A binder for this bacterial MoaD/ThiS family protein had to cover exposed aromatic and aliphatic side chains on a set of strands while also accommodating the charged residues and loop backbone around them. Nonpolar surface of this kind favors burial, whereas polar groups are costly to bury without a partner.

The target sequence was: MQVLVHIPGSLRQYCGGARLVHVECDDASTLACVFERLHADHPGVVERALDEQGKIRQHVNVFVDGESIRAGPKRGLETPLGAGAEVWILPAVSGGCR

The starting design, an 89-residue minibinder, was: NNMSAHEDYYKELLAAIRQGKPGIKERAHEAFRDLRDYGFTREDLLDIADWFREAILRHRRSHDTSGYERNIEALLEALAEIKRELRAE

The predicted pose of the binder on its target:
Amino acid sequence: MQVLVHIPGSLRQYCGGARLVHVECDDASTLACVFERLHADHPGVVERALDEQGKIRQHVNVFVDGESIRAGPKRGLETPLGAGAEVWILPAVSGGCR
Amino acid sequence: NNMSAHEDYYKELLAAIRQGKPGIKERAHEAFRDLRDYGFTREDLLDIADWFREAILRHRRSHDTSGYERNIEALLEALAEIKRELRAE
């Protein structure tokens, strides 16, 4: 299945300036597959989104079909993906500061 | 709370849209002015505006929005205006 990944402006230099990257994963895949495939083709993006232990960095937020994997019912990189899933990588800023 | 600030603003906008409240364009512009005060860069705000656009379009595809289509259109128009203004800076 094809997964569409939105790359934030600060990381586009690491994927040739692309705003959108298509990633191919097997059916019934999770977000982990997306990051594995993305790492193979665009390591600079993944190295700045995930830490050395493969966890999403604290200043980065990842969304699957509009739902944050930090706050939603999903379980991080184990978040399941459907056909045509859209993944967004965006900067994270706490909403508690007013 | 670990949610991104833009998620809070989007949820407030969506609630106002679904309730049929007036002034959706003004509310959207205010939300992005407030987001700028959080320290998001211009490029971040452009990406967030695109996120808002896709979020409301996803909502429209998955819900009966016949009661607030006018408000959805107002948000979409405001997001285009916001992006235009950000690019002119």

Nothing was measured in the laboratory: all structures were predicted, and each effect was judged by a computed interface score.

In the starting model, the binder's third helix lay across the site, with Trp51 against target Phe63, Gly66, Trp88 and Leu90. Binder His6 and Glu7, in the first helix, also met target Phe63, while the end of the second helix and the following loop covered target Pro91 and Val93. Each mutant was built on the best design so far and compared with it.

The edit F40Y changed a binder loop residue that rested on target Pro91 and Val93. The mutant was superior by the score and was carried forward. Tyr40 touched the same two residues, so the contacts did not explain the gain, although a hydroxyl may suit a partly exposed ring.

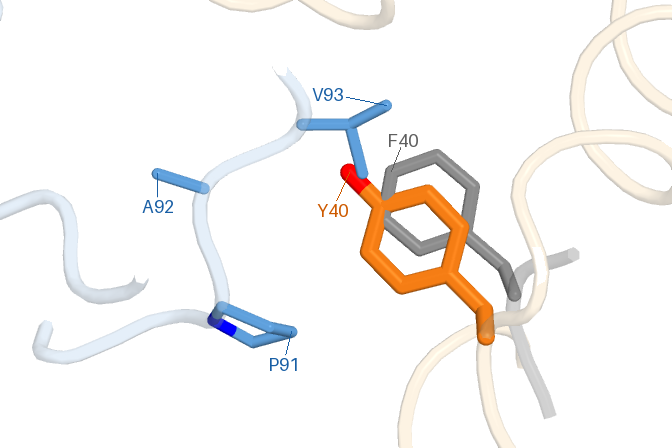
Binder edit F40Y beside target Pro91, Ala92 and Val93, with the old side chain in gray, the new one in orange and target residues in blue. Here and below, any dashes link polar atoms that lie close in one sampled model; the text counts only contacts that most of the models share.

Y38F removed the hydroxyl from a second-helix residue lying against target Val93. The score was essentially unchanged, and Tyr38 stayed. Phe38 maintained the contact, which suggested that the hydroxyl contributed little.

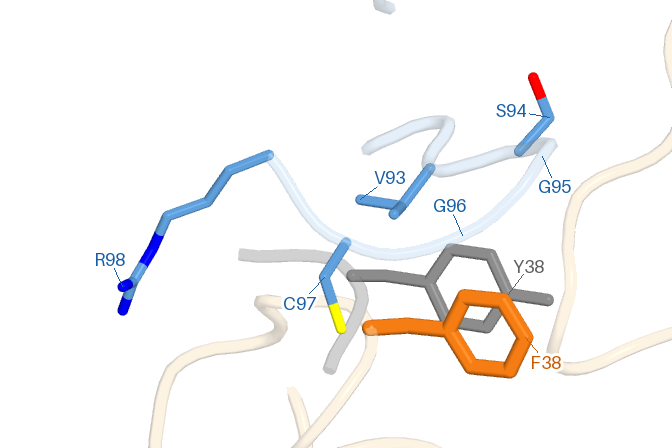
Binder edit Y38F beside the target segment from Val93 to Arg98.

In M3V+D47L+D50S, the first edit replaced a loop methionine that grazed target Ala71 and Val93. In the binder's third helix, Asp47 had formed a salt bridge with target Arg12 and a hydrogen bond to the backbone of target Gly9, while Asp50 had paired with target Arg19 and leaned on target Trp88. This mutant scored as far inferior and was set aside. It could not be placed reliably on the target. Loss of two charge pairs was a plausible cause, but the three edits could not be separated.

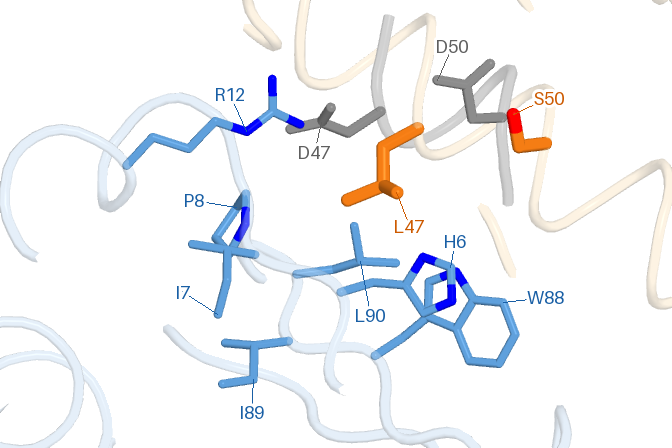
Binder edits D47L and D50S near target Pro8, Arg12, Trp88 and Leu90.

S4T added a methyl group to a residue in the binder's N-terminal loop that only brushed target Asn61, Phe63 and Val93. The score rated the two designs about equal, and the edit was not kept. Thr4 settled against target Asn61 and Ala92, but binder Asp50 lost its salt bridge to target Arg19, so the changes may have offset each other.

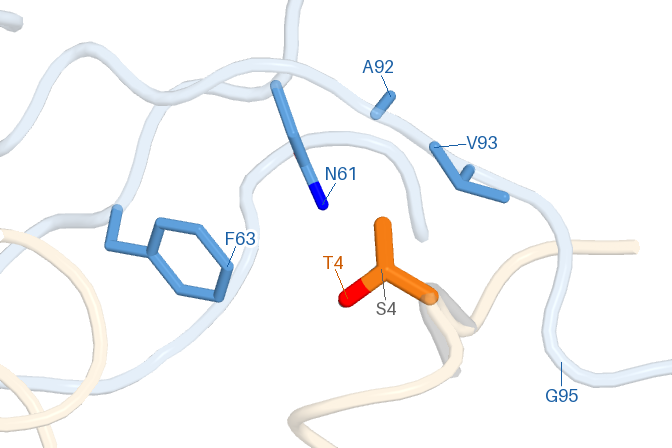
Binder edit S4T with target Asn61, Phe63, Ala92 and Val93.

E54Y replaced a third-helix glutamate that touched target Trp88 and sat close to the like charge of target Glu86. By the score this mutant was far superior, and it became the best design so far. Tyr54 lay against target Asp65, Glu86 and Trp88, and binder Tyr38 gained a contact with target Gly95. The edit probably both relieved repulsion between carboxylates and supplied a broad ring for packing.

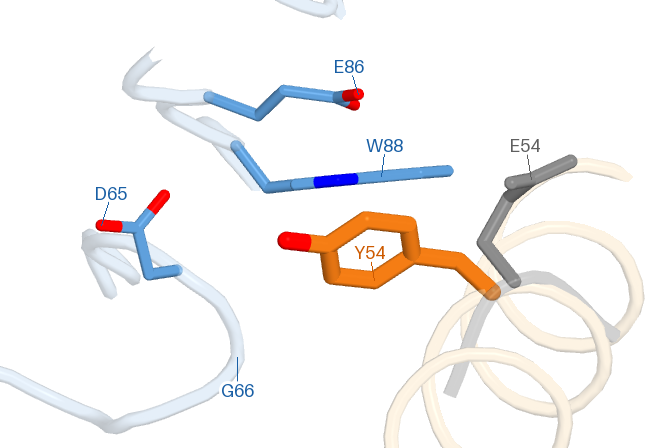
Binder edit E54Y among target Asp65, Gly66, Glu86 and Trp88.

A5Y+D47H altered binder Ala5, a first-helix residue that shared a backbone hydrogen bond with target Val93, and binder Asp47, the partner of target Gly9 and Arg12. The result was far inferior by the score, and neither edit was retained. Tyr5 found no stable contact, while His47 met target His6, Pro8, Trp88 and Leu90 and hydrogen-bonded to the backbone of target Ile89. The binder's own His6 gained target Leu90, but its Glu7, Tyr38 and Glu43 lost their respective contacts with target Asn61, Val93 and Gly9. The new interactions apparently did not compensate, though either edit could have been responsible.

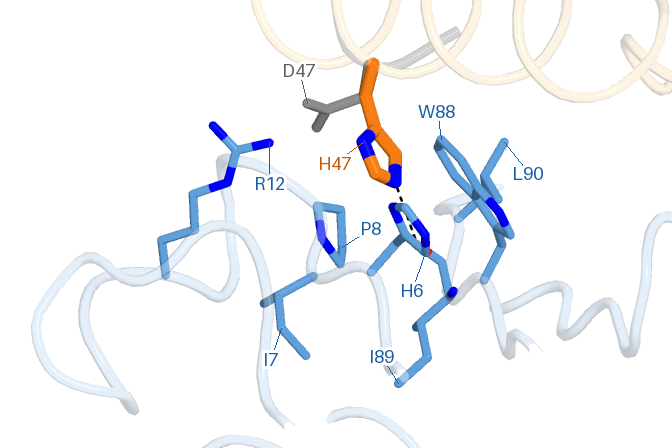
Binder edit D47H with target His6, Pro8, Arg12, Trp88, Ile89 and Leu90.

D47Q, made alone, put a longer, neutral amide in place of the carboxylate that engaged target Arg12 and the Gly9 backbone. The score ranked this mutant far inferior, and Asp47 remained. The prediction gave no dependable arrangement of the complex. This pointed to the charge of aspartate, its short reach, or both as important for seating the helix.

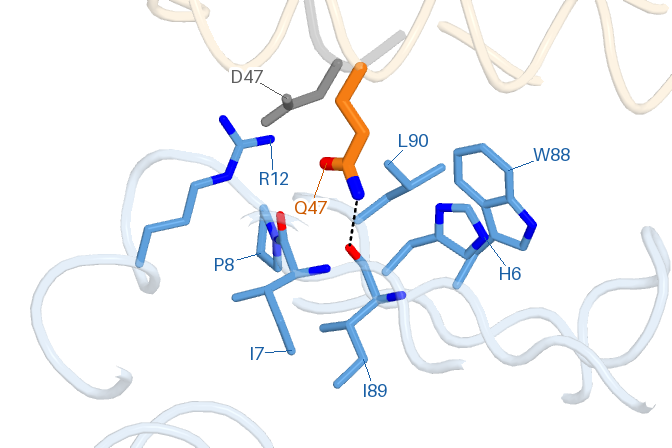
Binder edit D47Q near target Pro8, Arg12, Trp88 and Leu90.

M3R+D44Y changed binder Met3, whose backbone now hydrogen-bonded to that of target Gly95, and binder Asp44, a third-helix residue resting on target Pro91. The pair proved inferior by a wide margin in score and was dropped. Arg3 held no lasting contact, whereas Tyr44 hydrogen-bonded to target Asn61 and touched target Leu90, Pro91 and Ala92. The binder shifted, bringing its Thr41 to target Val93 and its Glu43 to target Ser10. Its Ala5 and Tyr38 parted from target Val93, and its Glu7 lost the hydrogen bond to target Asn61. The bulky ring may have forced this movement, but a role for Arg3 could not be excluded.

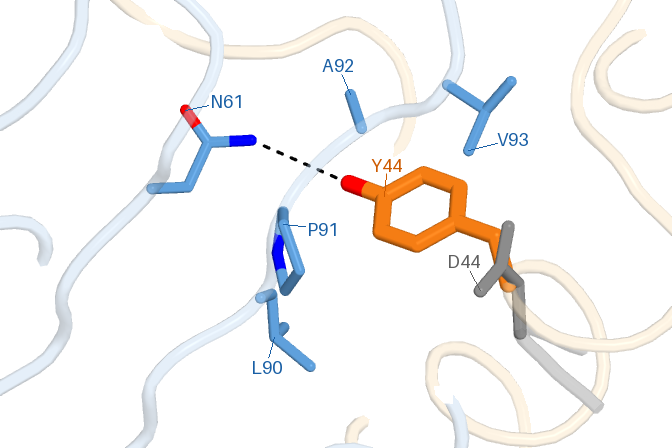
Binder edit D44Y beside target Asn61, Leu90, Pro91, Ala92 and Val93.

Y54G removed the binder side chain that covered target Asp65, Glu86 and Trp88. Relative to the best design so far, the mutant was far inferior by the score, so Tyr54 was kept. Gly54 made no persistent contact, and the hydrogen bond to target Asn61 passed from binder Glu7 to Ser4. Because glycine is also uncharged, tyrosine seemed to offer more than relief from repulsion, although glycine may also have destabilized the helix.

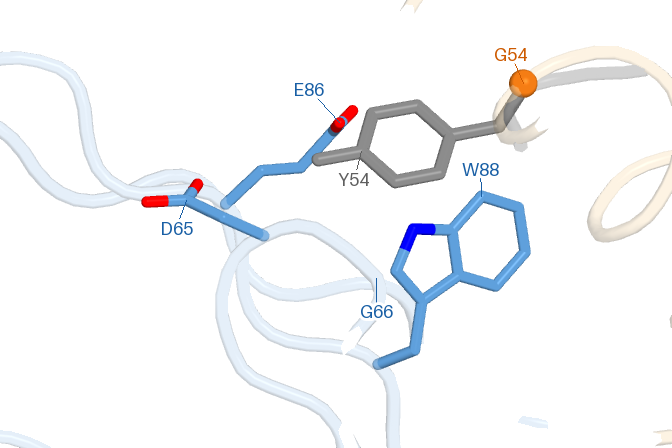
Binder edit Y54G with target Asp65, Gly66, Glu86 and Trp88.

D8R reversed the charge of a first-helix residue in marginal contact with target Gly95. The mutant was comparable by the score and was not adopted. Arg8 likewise only skimmed that glycine, consistent with a position at the edge of the interface.

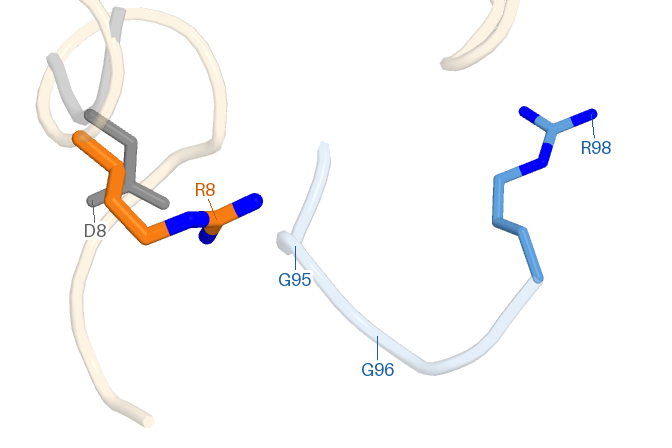
Binder edit D8R near target Gly95, Gly96 and Arg98.

D44M+R58Y edited two third-helix residues: Asp44, which touched target Pro91, and Arg58, which lay along target Asp65 and hydrogen-bonded to its backbone. A far inferior score left the best design so far unchanged. Met44 and Tyr58 still touched the same target residues, but the hydrogen bond was gone and binder Tyr40 no longer reached target Pro91. Either loss might have mattered, and neither edit was tested alone.

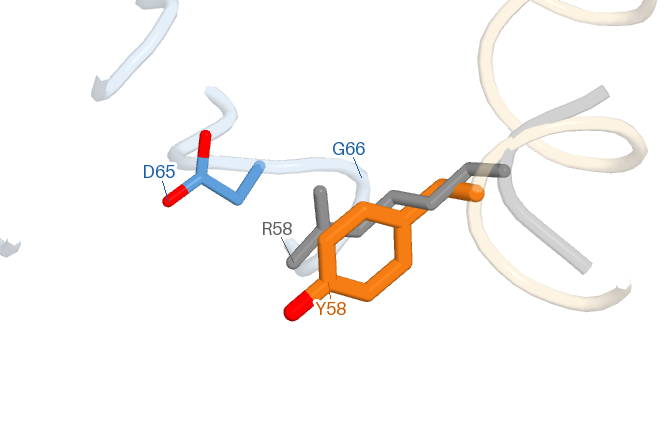
Binder edit R58Y beside target Asp65 and Gly66.

D50T replaced the binder aspartate that formed a salt bridge with target Arg19 and contacted target Trp88. It was inferior by the score and was not carried forward. Thr50 preserved only the tryptophan contact, making the missing charge pair the likely cost, perhaps together with threonine's poor fit to helices.

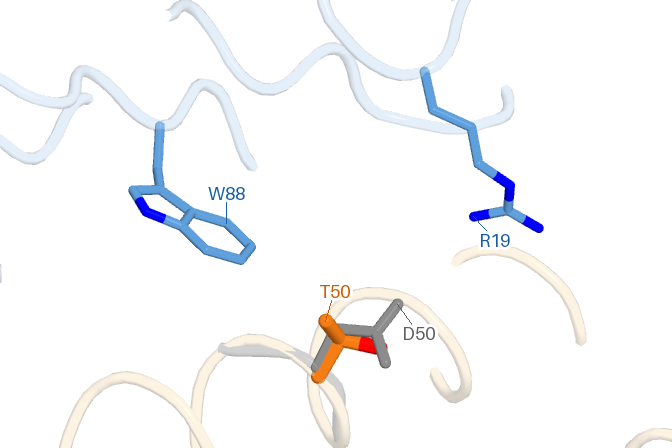
Binder edit D50T with target Arg19 and Trp88.

M3W enlarged the loop residue whose main chain bonded to that of target Gly95. The score marked this mutant as inferior, and Met3 stayed. Trp3 kept the hydrogen bond and added a contact with target Ala71, so the contacts offered no clear reason for the decline.

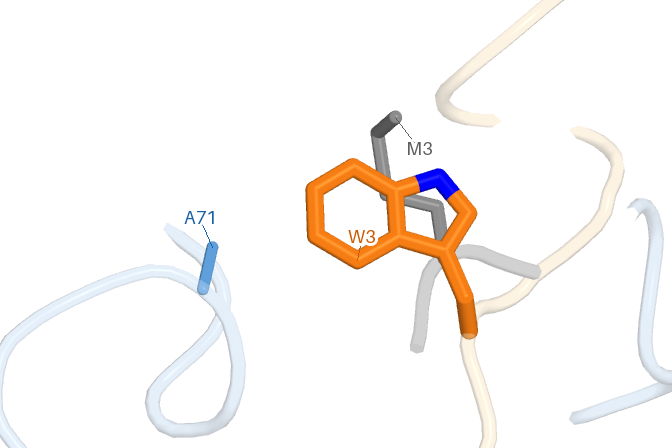
Binder edit M3W beside target Ala71.

S4A+W51F reduced two binder side chains: Ser4, next to target Ala92, and Trp51, which now covered target Phe63, Trp88 and Leu90. This mutant was superior by the score and became the best design so far. Ala4 kept the serine's contact, Phe51 met all three hydrophobic residues as well as target Gly66, and binder Glu7 gained a hydrogen bond to target Ser68. The smaller ring may have fitted the patch more closely, but the gain could be assigned only to the pair.

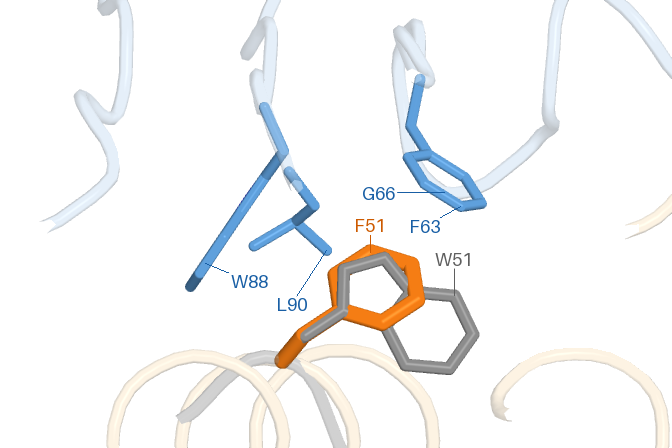
Binder edit W51F among target Phe63, Gly66, Trp88 and Leu90.

D8R was then made in this new background, where binder Asp8 still scarcely reached target Gly95. The score showed no appreciable difference, and Asp8 was retained. Arg8 now hydrogen-bonded to the backbone of that glycine, but such a bond near the target's presumably mobile tail may have been worth little.

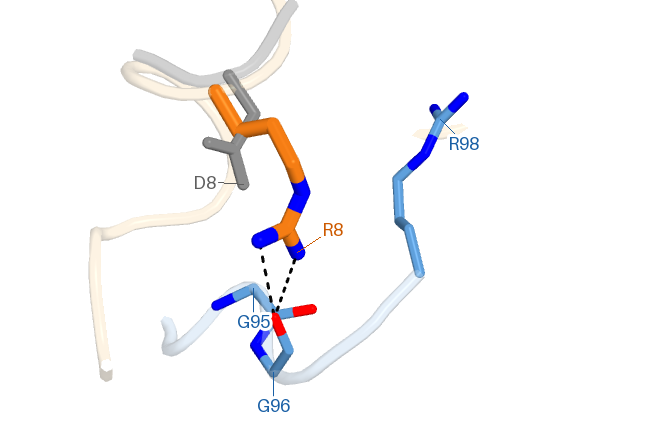
Binder edit D8R alongside target Gly95, Gly96 and Arg98.

A4S+Y38V+F52W changed binder Ala4, which touched target Ala92; binder Tyr38, which touched target Val93 and Gly95; and binder Phe52, a third-helix residue without a consistent target contact. The combination came out superior by the score, and all three edits were kept. Ser4 still met target Ala92, Val38 retained only target Val93, and Trp52 remained out of regular contact. The contacts did not account for the gain. Altered packing within the binder was one possibility, but no single edit could be credited.

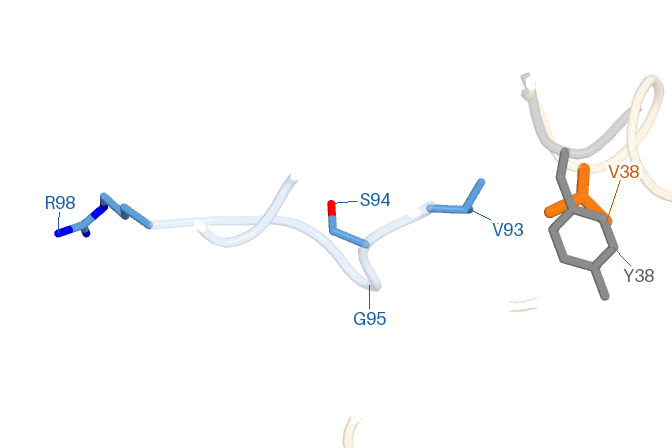
Binder edit Y38V near target Val93, Ser94, Gly95 and Arg98.

This mutant was the best of the series, far superior to the starting design by the score and with a confidently predicted interface. Because position 4 had returned to serine, its net edits were Y38V+F40Y+W51F+F52W+E54Y.

Its sequence was: NNMSAHEDYYKELLAAIRQGKPGIKERAHEAFRDLRDVGYTREDLLDIADFWRYAILRHRRSHDTSGYERNIEALLEALAEIKRELRAE

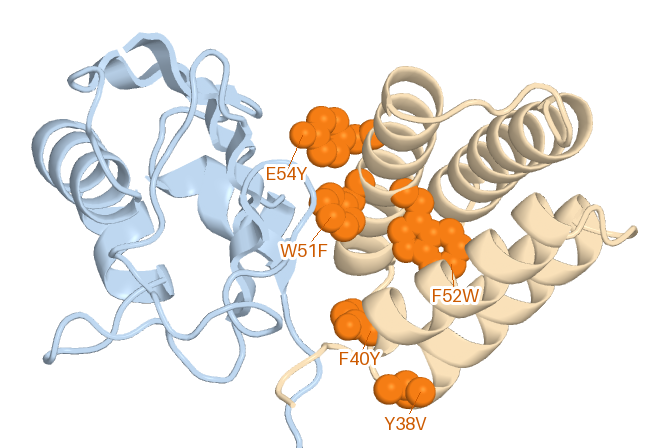
The whole final complex, with the target in pale blue, the binder in pale orange and side chains that differ from the start as orange spheres.

Overall, the predictions favored a binder whose third helix combined aromatic packing with well-placed charges. Position 51 carried an aromatic ring, phenylalanine in the best design, over target Phe63, Trp88 and Leu90. At position 54, tyrosine against target Asp65, Glu86 and Trp88 was strongly preferred to glutamate or glycine. Aspartate was favored at position 47, facing target Arg12 and the Gly9 backbone, and at position 50, facing target Arg19. Outside that helix, tyrosine at position 40 suited target Pro91 and Val93, while position 38 could cover target Val93 with either a ring or valine. Binder position 4 tolerated small residues, and position 8 accepted either charge.

The predictions argued against removing either of those aspartates, placing an acid beside target Glu86, or introducing tryptophan at binder position 3. On the less certain evidence of combined edits, they also favored keeping binder Ala5, Asp44 and Arg58, and avoiding aromatic or bulky nonpolar replacements at those positions.